Edits to a minibinder against the chemotaxis protein CheW

The target was the chemotaxis protein CheW from Novosphingopyxis.

Target sequence: MRDLYLVAHIAGTQVAICTQEVESVVSVGEVVPIPAAPRRVAGMFALRSRVVTLIDPTWMVTGKHSRAEEGATAIVAEVGGHVYGFIAEAVEDVVTIPTDWIREAGGIASGWSDLAVGVATMEDRTLLVVRLENFITAPRRLAA

Starting binder sequence: PPRTEEELVRDFAELLRRYGRDLAELAEELAGDPELFEFILEEARRYPDVYGASFRRALEEARRRQA

Computed backbone of the complex, before any changes:
């Protein structure tokens, strides 16, 4: 079992993402809007030999868009055979979080209720444990 | 010679800047660039959760008119 988590900032919240979900962290190039796309979709960008669909998790949480522009930080992951980038305000570090420090996500803040899967209590801070696939697959009450 | 995906995305961005206000007009302008049109149409078919139904429909209609 892997206990390694990437710590990032999304929607003003410190989140932890299992490193097994993460392919890479990149600075995005030119972001091209996708016409008529769902609001969670910020657009697309080219990453070497691939086109990456860019997702705005802040919109999923708050109903307000992040700045999805060239130079933004994105966490790249494959979900369901498709490559996505997830905009993060910042990416900090990889930390070890033992499984027994993670509690199930009962009573999570309303914007995160369908996205977070747990809460990790570290010695000096609390992290929301999220799965990136939830930004793609979960029904979004805020994402019409 | 065939364009790279980066070049295709850049060319799409240019069309959006010029024609992005009307999905049908955009789809017709895309149809005027077969390589870019096929690239965008394939992406729209591959990622139905990303590309809205109205844009996909406009692309499919433009393709039909070419045939």

All structures and binding effects described here were computed from models, and none has been tested by experiment.

The first mutant was E42D+D49E, made on the starting design. It ranked lower than its parent. Binder residue 42 sits on helix 3 and had no steady contact with the target, while Asp49, in the loop after that helix, used its backbone to hydrogen-bond the target's Arg40. In the mutant, neither new side chain could be placed with confidence. Both edits keep the negative charge and change only the side chain's length, so charge is unlikely to be the cause. The contacts do not show which edit did the harm, and the starting design was kept.

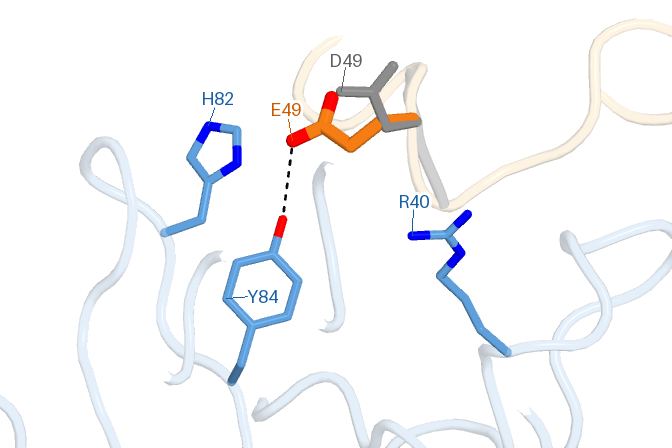
Close-up of D49E, with the old side chain in gray, the new one in orange and the target's Arg40, His82 and Tyr84 in blue. In every panel, a dashed line is a polar contact in that particular model; only those that persist from model to model count as bonds in the text.

The next mutant carried a single edit, E5M, near the start of helix 1. It was expected to enhance affinity by a large margin, and it became the best design so far. Glu5 had lain against the target's Arg50 and Val51, with its side chain hydrogen-bonded to the backbone of Val51. Met5 gave up that hydrogen bond but kept both neighbors and added contacts with the target's Ala46 and Ser49. A likely reason is that methionine, long and uncharged, suits the nonpolar surface of Ala46 and Val51 better than a charged glutamate does.

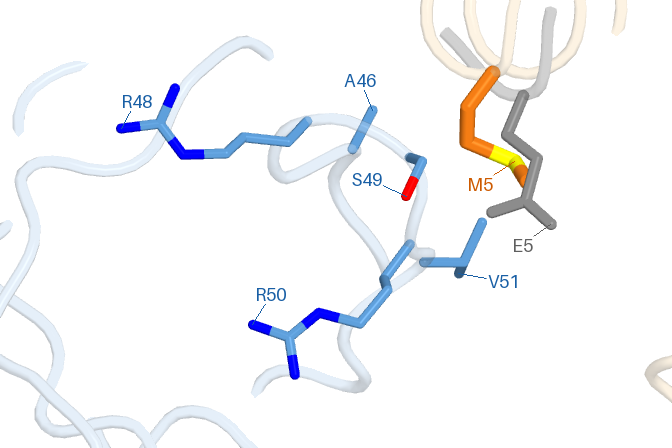
Close-up of E5M, with the target's Ala46, Arg48, Ser49, Arg50 and Val51.

V9E+D49Y came next, built on the design carrying Met5. This mutant was predicted to be badly damaging, and it was dropped. On helix 1, Val9 had rested against the target's Val32; in the loop, Asp49 had only grazed the target's Pro38 and Arg40. No reliable position was found for either Glu9 or Tyr49. A charged glutamate is probably a poor partner for Val32, which is nonpolar, but the edits were made together and the share of each is unknown.

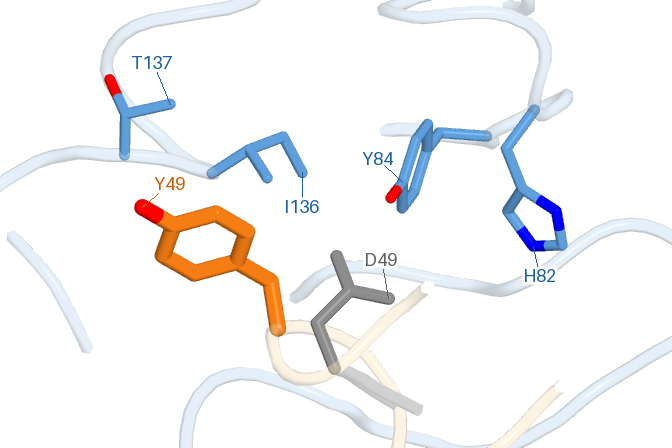
Close-up of D49Y, with the target's His82, Tyr84, Ile136 and Thr137.

L23E, on helix 2, underperformed the best design so far in silico and was not carried forward. Leu23 had made only light contact with the target's Pro35, and Glu23 made equally light contact with the neighboring Ala36. Elsewhere, the binder's Tyr51 lost its contact with the target's Met44. The local change was small, but it put a charge beside proline and alanine, which offer a charged group little, and that may be why the mutant fell behind.

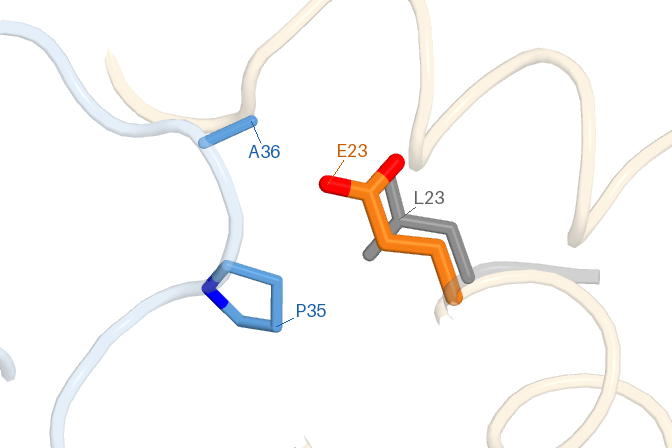
Close-up of L23E, with the target's Pro35 and Ala36.

In the following mutant, L26M, the modelled interface deteriorated sharply, so the best design so far stood. Leu26, also on helix 2, had barely reached the target's Pro35, and Met26 could not be placed with any certainty. Both side chains are nonpolar and similar in size, so simple chemistry does not account for so large a loss. Nor do the contacts, since there was little at this position to lose.

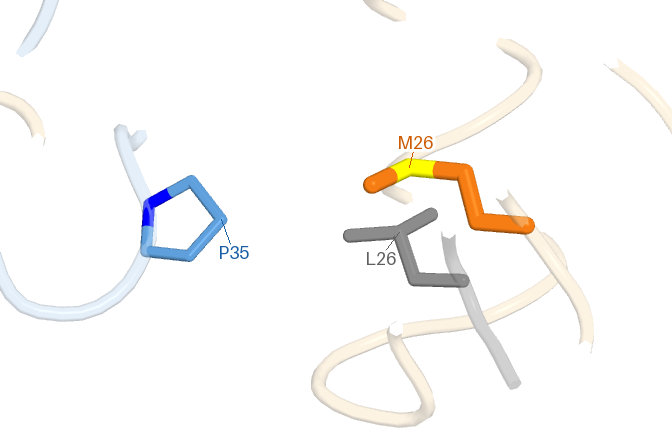
Close-up of L26M, with the target's Pro35.

V50R moved attention to the loop between helices 3 and 4. It was expected to reduce affinity strongly and was set aside. Val50 had been in contact with the target's Thr53, a strand residue, whereas Arg50 of the binder had no dependable placement. Arginine is much larger than valine and carries a positive charge, so it probably cannot take over the place of a compact, nonpolar side chain here.

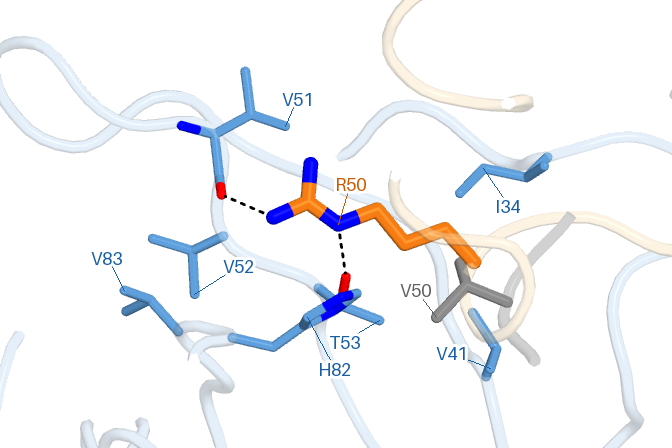
Close-up of V50R, with the target's Ile34, Val41, Val51, Val52, Thr53, His82 and Val83.

V9E+G52F paired the helix 1 edit seen earlier with a new one in the loop. The mutant ranked far lower than its parent, which remained the best design so far. Val9 had again been seated against the target's Val32, and Gly52 had touched the target's Pro35, Ala36 and Ala37 only lightly. Neither replacement settled into a trustworthy position. Phenylalanine is far bulkier than glycine and may not fit so close to the target, yet V9E was present too, so the loss cannot be assigned to either edit.

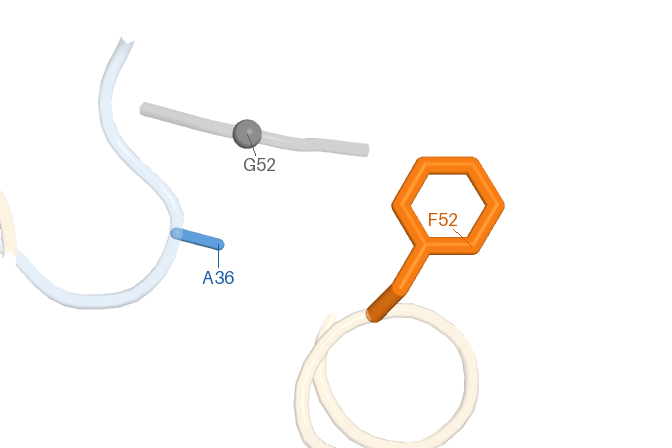
Close-up of G52F, the variant laid onto the earlier design's pose, with the target's Ala36.

L26Y+Y51F was also predicted to be severely damaging, and neither edit was kept. Before the change, Leu26 had brushed the target's Pro35, and Tyr51, in the loop, had lain against the target's Ile34 and Met44. Afterwards, the positions of both Tyr26 and Phe51 were uncertain. Position 26 had already done badly with methionine alone, so L26Y may well have contributed. Y51F removes only a hydroxyl group, and its own effect remains unknown.

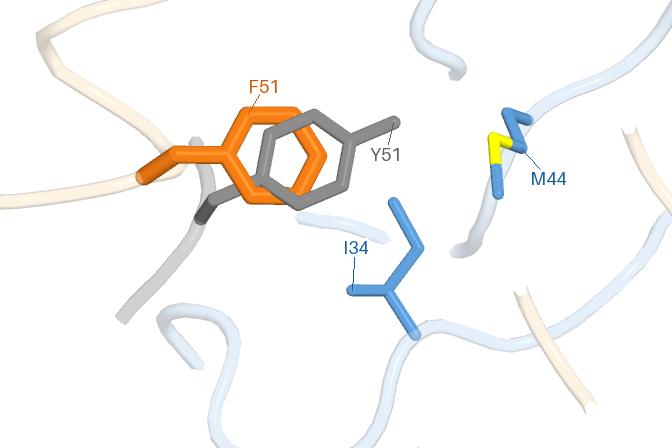
Close-up of Y51F, with the target's Ile34 and Met44.

L16I, a subtle edit on helix 1, ranked lower, and Leu16 was retained. Leu16 had been in contact with two target prolines, Pro33 and Pro35; Ile16 held on to Pro35 but lost Pro33. The binder's Leu26 gained contact with Pro35 while its Phe12 lost it. The two side chains are equally large and equally nonpolar, so the difference probably lies in shape: isoleucine branches closer to the backbone and seems to cover the proline pair less fully.

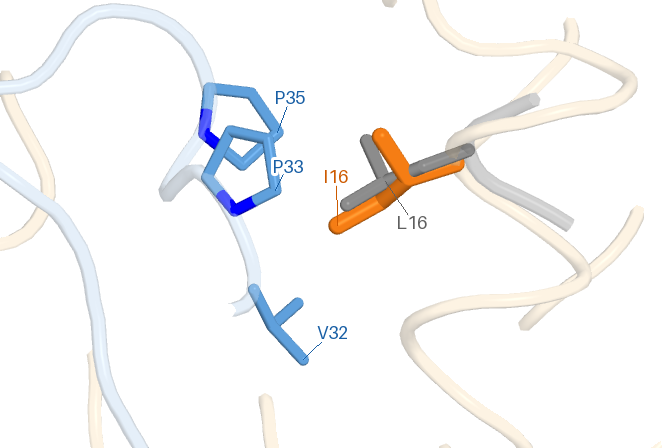
Close-up of L16I, with the target's Val32, Pro33 and Pro35.

Y47L, in the loop just after helix 3, outperformed its parent in silico and became the best design so far. Tyr47 had been in contact with the target's His82, and Leu47 kept that contact. Around it, the binder's Arg46 also came to rest on His82 and Val50 reached the target's Val41, although Tyr51 lost Met44. Leucine is smaller than tyrosine, which may have left room for these neighbors to come closer.

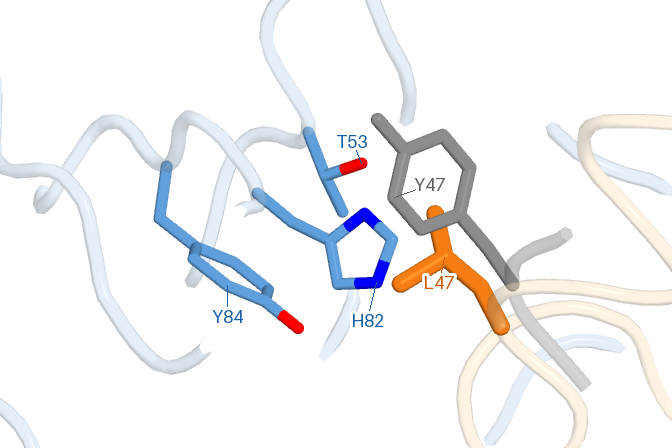
Close-up of Y47L, with the target's Thr53, His82 and Tyr84.

R46E+G52K followed, now on the design with Met5 and Leu47. The modelled interface deteriorated greatly, and the mutant was discarded. Arg46, at the end of helix 3, had both hydrogen-bonded to the target's His82 and lain against it; Gly52 had come into slight contact with the target's Pro35, Ala36 and Ala37. Confidence in the placement of both new side chains was lacking. R46E reverses a charge where arginine had a working contact, and G52K puts a long, charged chain in place of glycine. Either could plausibly hurt, and this mutant does not separate them.

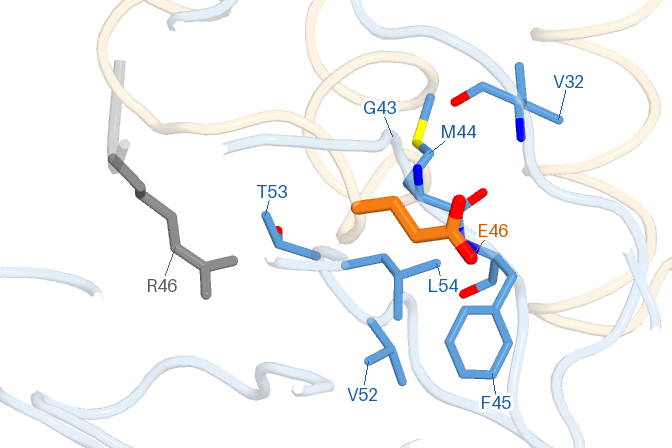
Close-up of R46E, the variant laid onto the earlier design's pose, with the target's Val32, Gly43, Met44, Phe45, Val52, Thr53 and Leu54.

E43A+V50P was expected to reduce affinity by a wide margin, leaving the best design so far unchanged. Glu43, on helix 3, had lain along the target's Val51, while Val50 had touched Ile34, Val41 and Thr53 of the target. Neither Ala43 nor Pro50 had a well-defined place in the model. Alanine is much shorter than glutamate and proline is more rigid than valine, so each edit offers a possible reason, but the mutant cannot tell them apart.

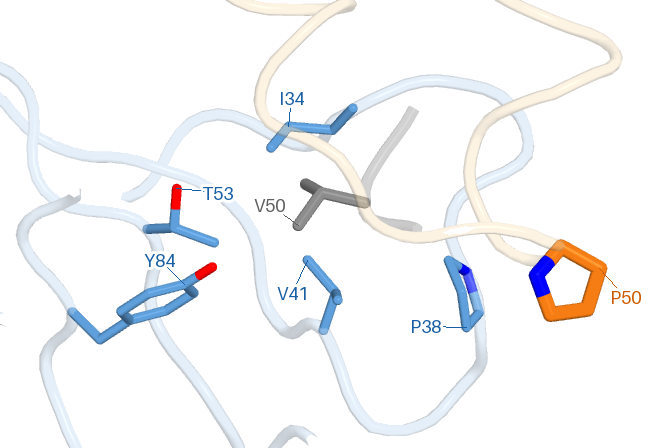
Close-up of V50P, the variant laid onto the earlier design's pose, with the target's Ile34, Pro38, Val41, Thr53 and Tyr84.

E43I then tested position 43 by itself. It too ranked far below its parent, and Glu43 stayed. The glutamate had again been in contact with the target's Val51, and Ile43 found no secure position. This result is instructive because a nonpolar side chain facing a valine might look like a natural improvement. The contacts do not explain why it failed to become one.

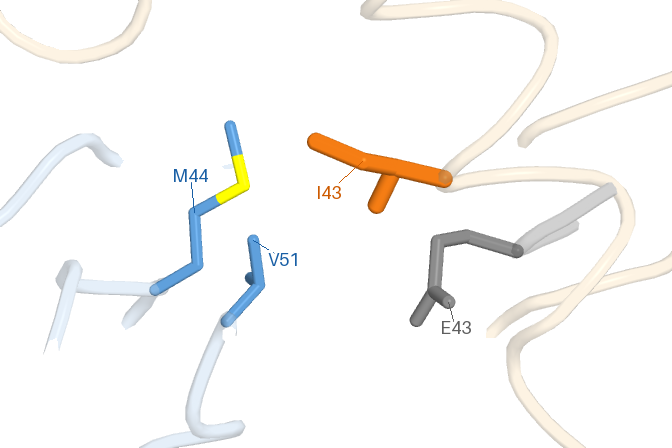
Close-up of E43I, with the target's Met44 and Val51.

L23Y+E25R returned to helix 2 and was predicted to be advantageous, so both edits were carried forward in the new best design so far. Leu23 had been in contact with the target's Pro35. Tyr23 kept that contact, added Ala36, and formed a hydrogen bond from its side chain to the backbone of Ala36. Position 25 had no steady contact with the target before or after. Gly52 of the binder also gained a backbone-to-backbone hydrogen bond with Pro35, while Phe12 lost its contact with Val32. Tyrosine can offer both an aromatic face and a polar group, which probably suits this spot, though E25R was never tested alone and may have played a part.

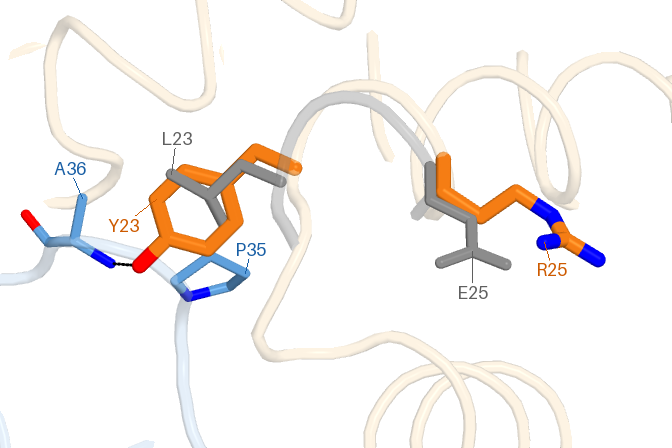
Close-up of L23Y and E25R, with the target's Pro35 and Ala36.

F12E, on helix 1, was predicted to be highly damaging and was rejected. Phe12 had been lying against the target's Pro35 and Met44, and Glu12 could not be confidently positioned. The likely reason is plain: a large aromatic side chain was exchanged for a smaller, charged one where the target presents nonpolar surface.

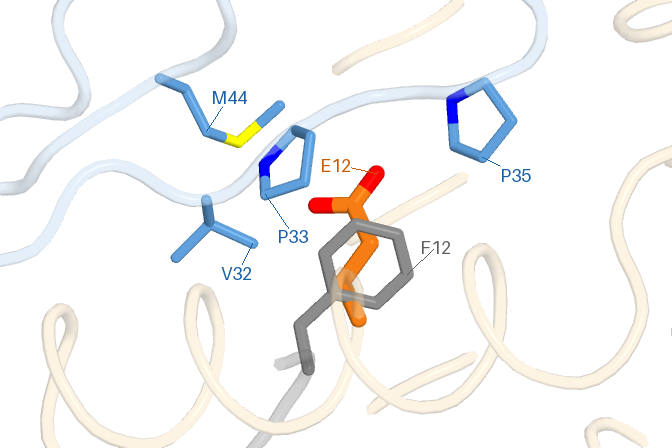
Close-up of F12E, with the target's Val32, Pro33, Pro35 and Met44.

F39H+F55L changed two phenylalanines, one on helix 3 and one on helix 4. The mutant underperformed by a large margin in silico, and neither edit was adopted. Phe39 had been in contact with the target's Val51, but His39 only skimmed Ser49. Leu55 kept the contact with Pro35 that Phe55 had made. Elsewhere, Glu6 gained Ala46 and Ile40 gained Met44, but Phe12 lost Pro35, Leu16 lost Pro33, and Tyr23 lost its hydrogen bond to Ala36. Histidine is more polar than phenylalanine and may suit Val51 less well, though the two edits were not separated.

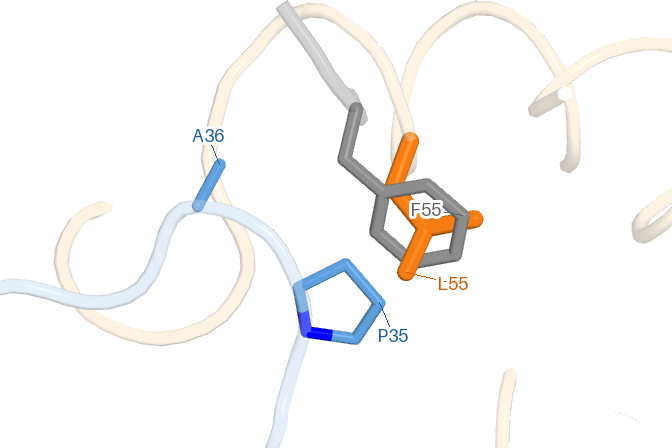
Close-up of F55L, with the target's Pro35 and Ala36.

The best design overall was therefore the one carrying E5M, Y47L, L23Y and E25R, and it was predicted to bind far better than the starting design.

Final binder sequence: PPRTMEELVRDFAELLRRYGRDYARLAEELAGDPELFEFILEEARRLPDVYGASFRRALEEARRRQA

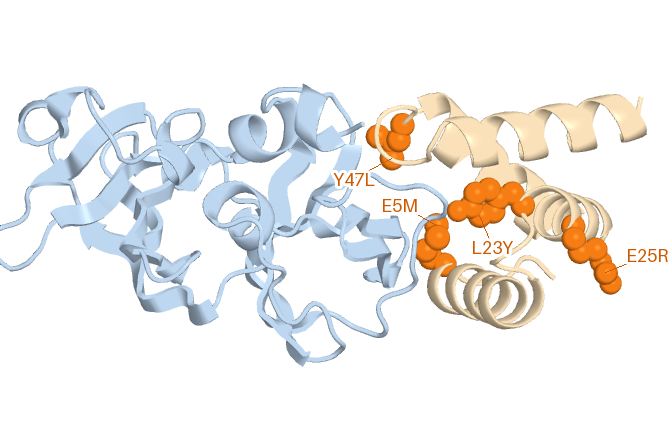
The whole final complex, with the target in pale blue, the binder in pale orange and the side chains that differ from the start as orange spheres.

Taken together, the predictions favor a binder that covers CheW's proline-rich loop, around Val32 to Ala36, and the neighboring strand residues with mostly nonpolar side chains. On helix 1, they favor methionine at position 5, against Ala46 and Val51, a large aromatic at 12, against Pro35 and Met44, and leucine rather than isoleucine at 16, against Pro33 and Pro35. Valine at 9 looks worth keeping, but glutamate there was only tried alongside other edits.

On helix 2, tyrosine at 23 is favored for reaching both Pro35 and Ala36, with the caveat that it arrived together with E25R. Leucine at 26 is best left alone, even though its contact is slight. On helix 3, glutamate at 43 should stay, a reminder that a charged residue beside a nonpolar one is not always a flaw. In the loop, leucine at 47 is preferred to tyrosine against His82, and a compact, nonpolar valine at 50 is preferred to arginine.

Other positions call for caution rather than firm rules. Arg46, Gly52, Phe39 and Phe55 were changed only in pairs that did badly, so keeping them is the safer choice, but their separate worth is unproven. The same holds for Tyr51 and Asp49. The clearest thing to avoid is a charged side chain at 12, 23 or 50, where single edits of that kind were all predicted to weaken binding.